Interviewer: What surface does the binder cover?

Designer: A patch of the bacteriocin immunity protein from Lactobacillus, where helices and a loop present a mix of charged, polar and hydrophobic side chains. Every structure and binding verdict here comes from computation, not measurement.

Interviewer: The target sequence is: MNQRIKSILLSMQTQPDNTGDPEAMTIIDHALIEIEQDIDLNKVVFKLNQEIDNYSLTHDFKLPSTLTKLKIMLDENPNKCTEAGLTGSV

The 70-residue minibinder starts as: SKIEIFKNLLRYLENFYEYSGDEKLKELVEELEEMLKKGAGPEVIIEILRKIAKDIPMVRDLIEKVIAAL

Computed backbone of the complex, before any changes:
């Protein structure tokens, strides 16, 4: 289920660090749009990881903490957590 | 410079370890930090980065892109 990732992405949109960073907000928006369009979660995660990596490469590896946490969460539980309805989501 | 790139990448990987708690990453990051403190040459640093890319799939593509750009 996409709800855990969607909930995390929505919470990231409201954080002050993100409201001042339009590029980071665009990355979050792209993923939310794809989830709302019911795109396969593996494809959403793959593209999201690519966009985060591109952000890192263009910003001297100064990745905001919100994008760092997102990338770690995507790696920990790519398919199993979203399918199993992982408890403890924020 | 290559040294500045390596220091920035070290900082990134330290943050990544701090949030993920991955013990394989911790060991490799500590090795990377030690070699940078000793002033090890770029070839030694790149070898450690290749170990990280091999063992930690999450950061593999990023590290390989960095190495290719050097």
């Amino acid at each position: 289920m996409n709800q855990r990732i969607k909930s995390i992405l929505l919470s990231m949109q409201t954080q002050p660090d993100n409201t001042g960073d339009p590029e980071a907000m665009t990355i979050i928006d792209h993923a939310l749009i794809e989830i709302e369009q019911d795109i396969d979660l593996n494809k959403v995660v793959f593209k999201l990881n690519q966009e985060i990596d591109n952000y890192s490469l263009t910003h001297d590896f100064k990745l905001p903490s919100t994008l760092t946490k997102l990338k770690i969460m995507l790696d920990e539980n790519p398919n199993k957590c979203t399918e199993a309805g992982l408890t403890g989501s924020v | 410079s290559k040294i500045e790139i390596f220091k920035n990448l070290l900082r990134y990987l330290e943050n990544f370890y701090e949030y993920s708690g991955d013990e394989k990453l911790k060991e490799l990051v500590e090795e990377l930090e030690e070699m940078l403190k000793k002033g090890a040459g770029p070839e030694v640093i790149i070898e450690i980065l290749r170990k990280i890319a091999k063992d930690i799939p999450m950061v593999r593509d990023l590290i390989e892109k960095v190495i290719a750009a050097l």

Round one changes the binder by I to Y at position 5, L to E at position 9, Y to M at position 19 and L to Y at position 62. What happens?

Designer: The variant ranks lower than the start. Position 62 is in helix 4 and the others are in helix 1. Neither design has a reliable placement on the target, so contacts cannot explain the drop.

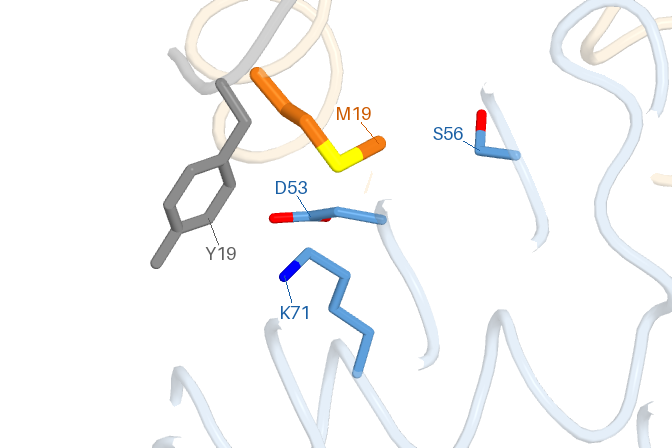
Y to M at position 19, with the old binder laid onto the new pose, the old side chain gray, the new one orange and target D53, S56 and K71 blue. The close-ups each come from a single predicted structure, whose polar contacts are dashed; the text goes by what most predictions agree on, which may be fewer bonds.

Interviewer: What about L to K at position 62 with K to S at position 65?

Designer: That is a poorer predicted binder. Helix 4 trades a hydrophobic side chain for a charge and loses another charge a turn away, with docking still uncertain.

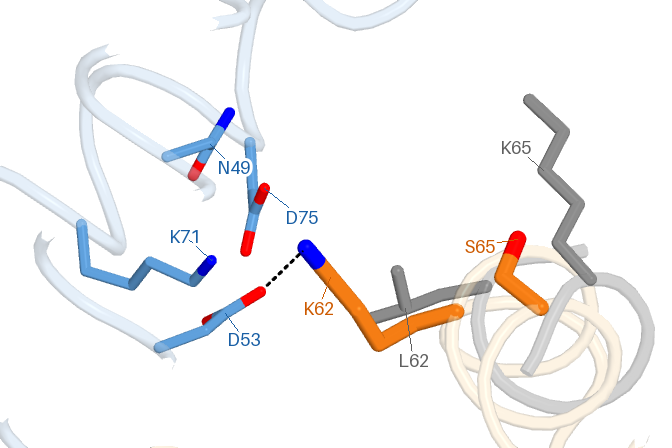
L to K at position 62 and K to S at position 65 near target N49, D53, K71 and D75, old binder overlaid on the new pose.

Interviewer: Round three has Y to N at position 12, Y to T at position 19, S to W at position 20 and L to H at position 62.

Designer: It ranks lower. Helix 1 loses two aromatic side chains and gains a bulkier one, but no trustworthy pose shows which change matters.

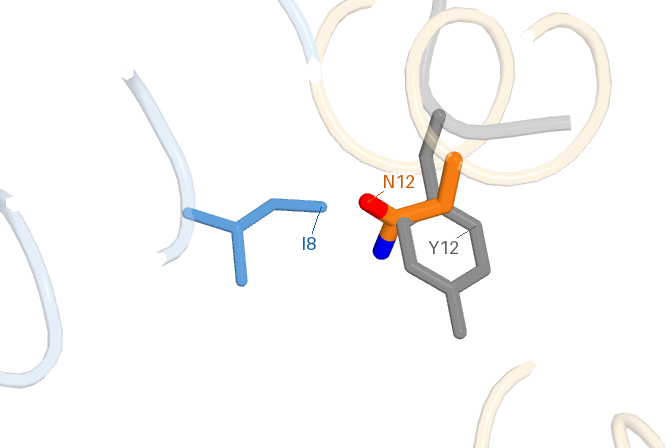
Y to N at position 12 near target I8, old binder overlaid on the new pose.

Interviewer: And K to H at position 65 alone?

Designer: This also ranks below the start. Histidine is shorter than lysine and mostly uncharged, though I have no dependable contacts linking that to the result.

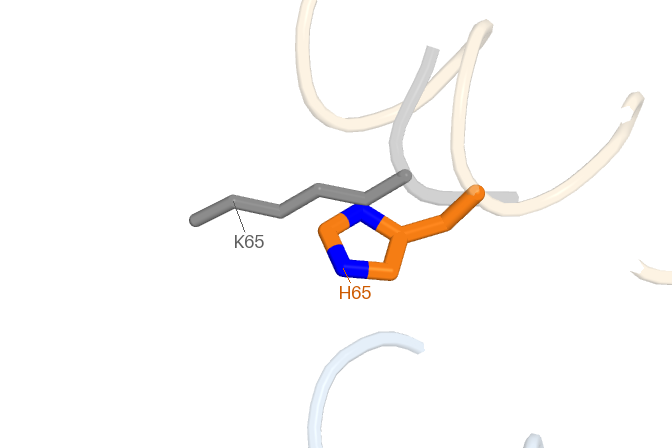
K to H at position 65, old binder overlaid on the new pose, with no target residue close enough to draw.

Interviewer: Y to F at position 12, with K to M at position 65?

Designer: The pair makes a poorer predicted binder. Removing a hydroxyl and a charge makes both sites greasier without settling the pose.

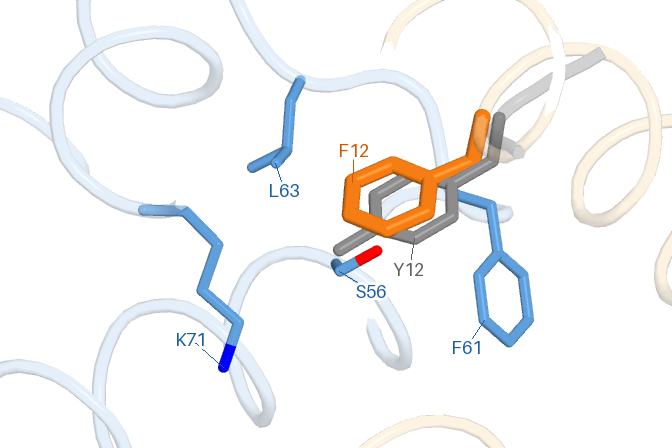
Y to F at position 12 with target S56, F61, L63 and K71.

Interviewer: Round six is L to F at position 62.

Designer: It ranks lower. An aromatic ring here is not enough to give the starting binder a credible docking position.

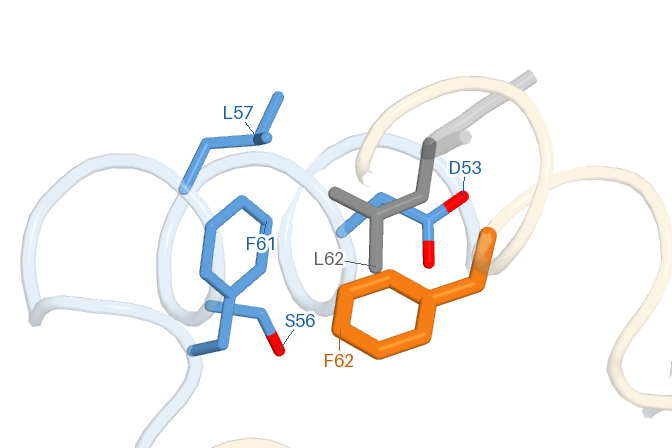
L to F at position 62 with target D53, S56, L57 and F61.

Interviewer: Next come Y to S at position 19, M to H at position 58, L to K at position 62 and V to M at position 66.

Designer: Together they rank lower. Two hydrophobic sites in helix 4 turn polar, but the placement is too uncertain to blame them.

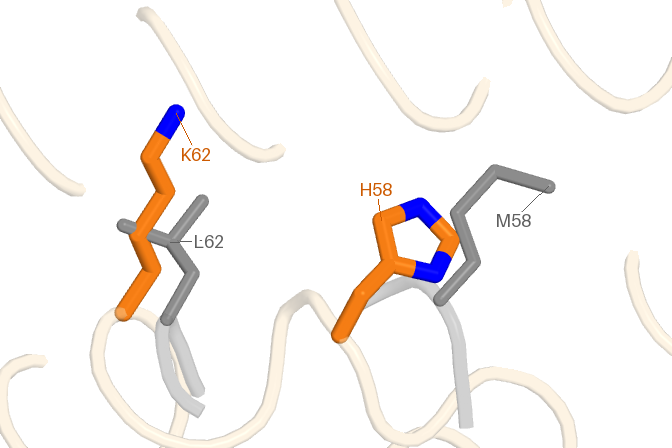
L to K at position 62 and M to H at position 58, old binder overlaid on the new pose, with no target residue in drawing range.

Interviewer: How about S to W at position 20, L to M at position 62, K to Y at position 65 and V to M at position 66?

Designer: The result is a poorer predicted binder. It adds hydrophobic bulk, yet no convincing interface forms.

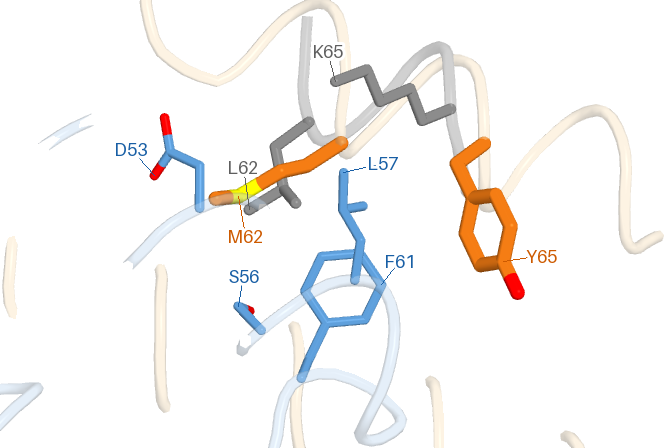
L to M at position 62 and K to Y at position 65 near target D53, S56, L57 and F61, old binder overlaid on the new pose.

Interviewer: Round nine has L to Q at position 9, F to Y at position 16, Y to N at position 19 and L to I at position 62.

Designer: It ranks lower, so the start remains the running best. Helix 1 becomes more polar, and again there are no reliable contacts to interpret.

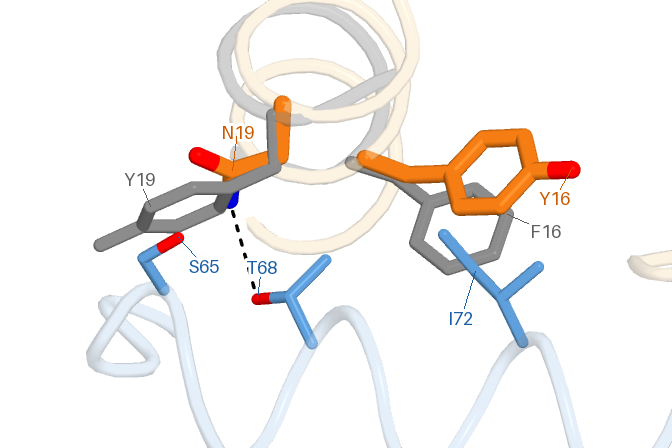
Y to N at position 19 and F to Y at position 16 near target S65, T68 and I72, old binder overlaid on the new pose.

Interviewer: And Y to E at position 19?

Designer: This ranks higher and becomes the running best. The previously unplaced binder now has a defined pose, with its E19 in helix 1 lying against target T68, K69 and I72. The negative charge may suit the nearby lysine, although no salt bridge appears. Methionine, threonine, serine and asparagine lack that charge, but each came with other substitutions, so they are imperfect comparisons.

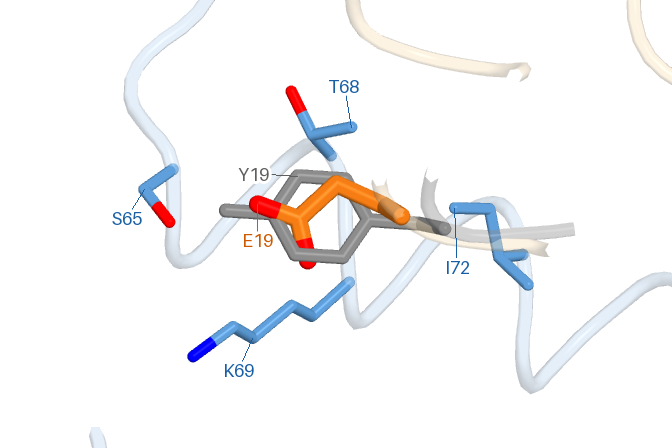
Y to E at position 19 with target S65, T68, K69 and I72.

Interviewer: On that design, what does N to K at position 8 do?

Designer: It gives a better predicted binder and is carried forward. The asparagine, in helix 1, touches only target F61. Lysine keeps that contact and reaches target D60 to form a salt bridge. This probably outweighs the losses elsewhere: binder R11 gives up a hydrogen bond to the target D60 backbone and contact with target K62, and binder L62 leaves target S56.

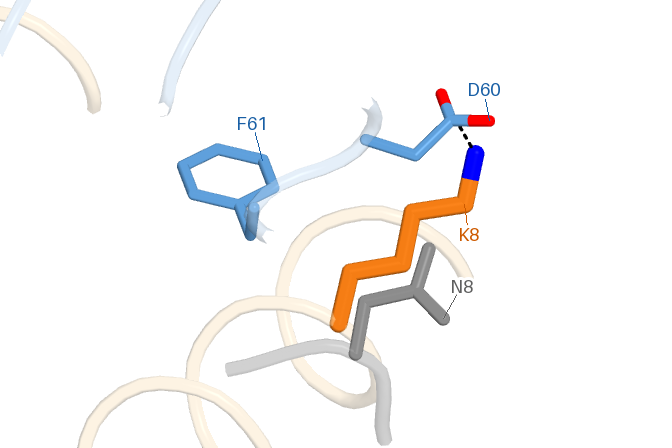
N to K at position 8 with target D60 and F61.

Interviewer: Round twelve pairs K to Y at position 8 with M to N at position 58.

Designer: It ranks far lower than the running best, and the pose becomes unreliable. Tyrosine cannot replace the lysine's salt bridge to target D60. In helix 4, binder M58 rests against target I72 and D75 and makes a backbone hydrogen bond to target K71, and the shorter, polar asparagine may fill that space poorly. Either substitution, or both, could be responsible.

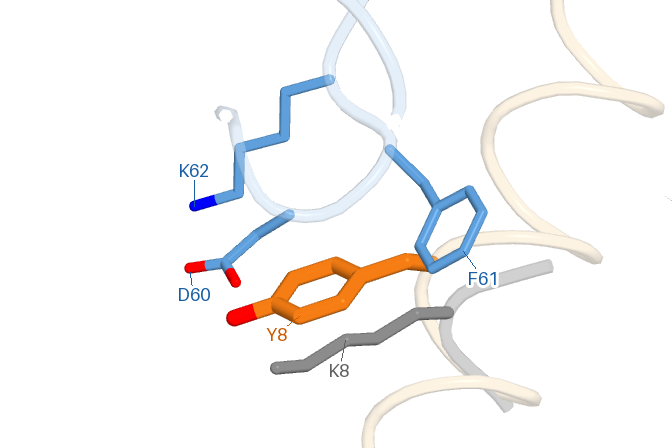
K to Y at position 8 near target D60, F61 and K62, with the variant laid onto the earlier design's pose.

Interviewer: What about F to Y at position 16 alone?

Designer: That is a far poorer predicted binder. The phenylalanine, in helix 1, nestles among target L63, T68, K71 and I72, whereas the tyrosine variant has no dependable placement. The only difference is a hydroxyl, so I infer that this site lacks either room or a hydrogen-bonding partner for it.

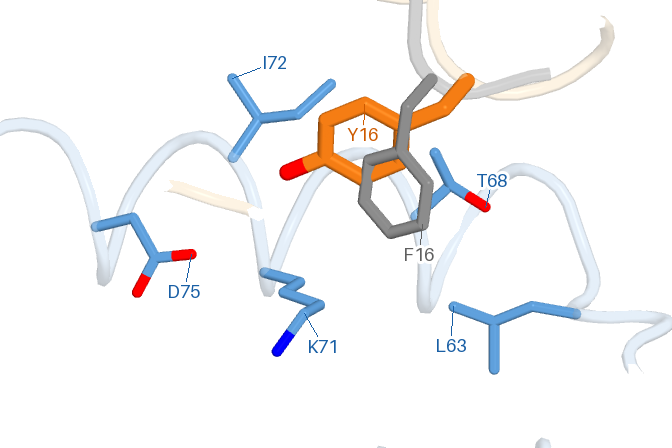
F to Y at position 16 with target L63, T68, K71, I72 and D75.

Interviewer: Then M to Y at position 58 with L to F at position 62?

Designer: The pair ranks higher, and both are kept. Binder Y58 retains methionine's contacts with target I72 and D75 and the backbone hydrogen bond to target K71. Binder F62 covers target D53, L57 and F61 as leucine does, and adds target S56.

Helix 1 adjusts too. Binder I5 meets target F61, and binder N15 hydrogen-bonds to target T68 and the target L63 backbone. Binder Y12 loses its hydrogen bond to target S56 and contact with target L63. Meanwhile, binder D61 no longer sits near the like-charged target D53.

The larger rings may seat the binder more snugly, but neither earns the credit alone. The same phenylalanine ranks lower in round six, which suggests that its value depends on the surrounding sequence.

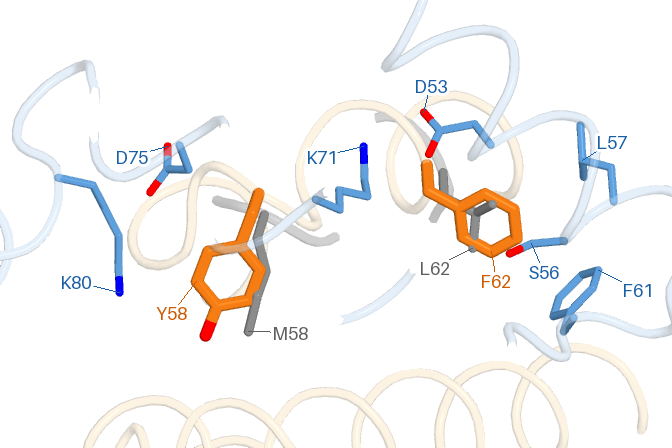
L to F at position 62 and M to Y at position 58 with target D53, S56, L57, F61, K71 and D75.

Interviewer: Round fifteen has M to L at position 35, L to I at position 36, P to S at position 57 and K to R at position 65.

Designer: This is a better predicted binder and the new running best. In helix 4, the proline merely touches target D75, while serine hydrogen-bonds to it. The lysine only grazes target L57, while arginine lies against it and hydrogen-bonds to target N54. Positions 35 and 36, in helix 2, make no lasting target contact before or after. The helix 4 changes are therefore the likelier cause, though none is isolated.

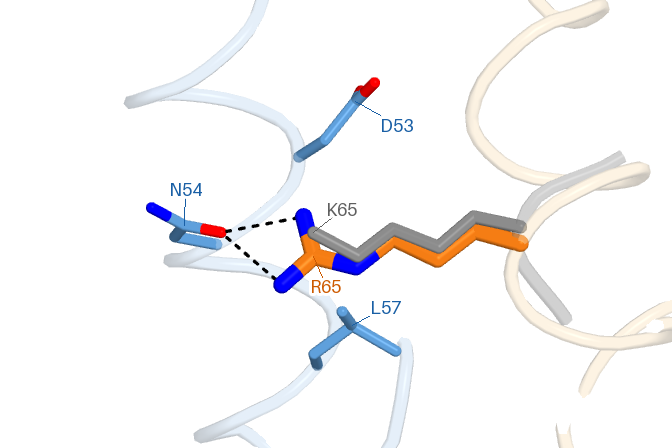
K to R at position 65 with target D53, N54 and L57.

Interviewer: And F to I at position 16?

Designer: It ranks far lower. Where phenylalanine engages target L63, T68, K71 and I72, isoleucine only brushes T68 and I72. Binder Y12 also loses contact with target S56. Being hydrophobic is apparently insufficient: taken with the tyrosine result, the site seems to need a ring's reach without a polar tip.

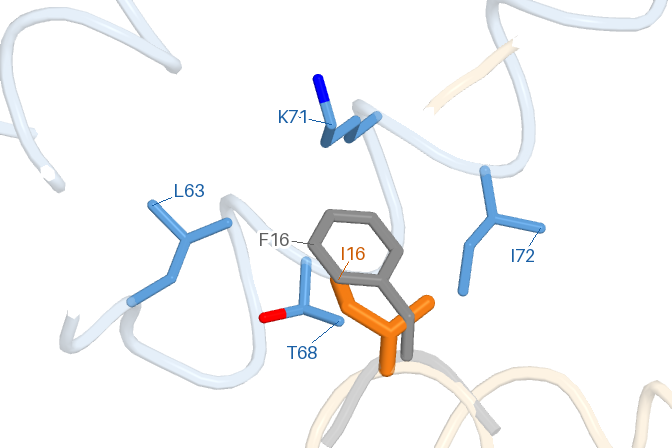
F to I at position 16 with target L63, T68, K71 and I72.

Interviewer: Which design is best overall?

Designer: The one from round fifteen, which ranks far higher than the start and has a confidently predicted interface. It carries K8, E19, L35, I36, S57, Y58, F62 and R65.

Its sequence is: SKIEIFKKLLRYLENFYEESGDEKLKELVEELEELIKKGAGPEVIIEILRKIAKDISYVRDFIERVIAAL

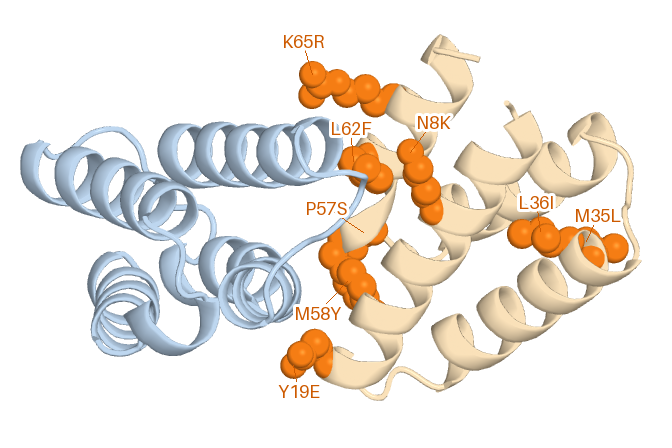
The final complex, with the target pale blue, the binder pale orange and side chains that differ from the start as orange spheres.

Interviewer: So what does this target want from a binder?

Designer: The predictions favor two helices covering two hydrophobic spots. Binder I5, K8, L9, Y12, F62 and V66 gather around target F61, while binder F16, S20 and Y58 meet target I72. The clearest preference is for phenylalanine at position 16, and aromatic rings at 58 and 62 are favored as a pair.

Around those spots, they favor matched polar groups: a positive side chain at 8 for target D60, glutamate at 19 beside target K69 and hydrogen-bonded to target S65, and hydrogen-bonding side chains at 15, 57 and 65 for target T68, D75 and N54, respectively.

They disfavor a hydroxyl or a smaller branched side chain at 16, giving up the charge at 8 together with the bulk at 58, and relying on extra hydrophobicity alone to settle an uncertain pose.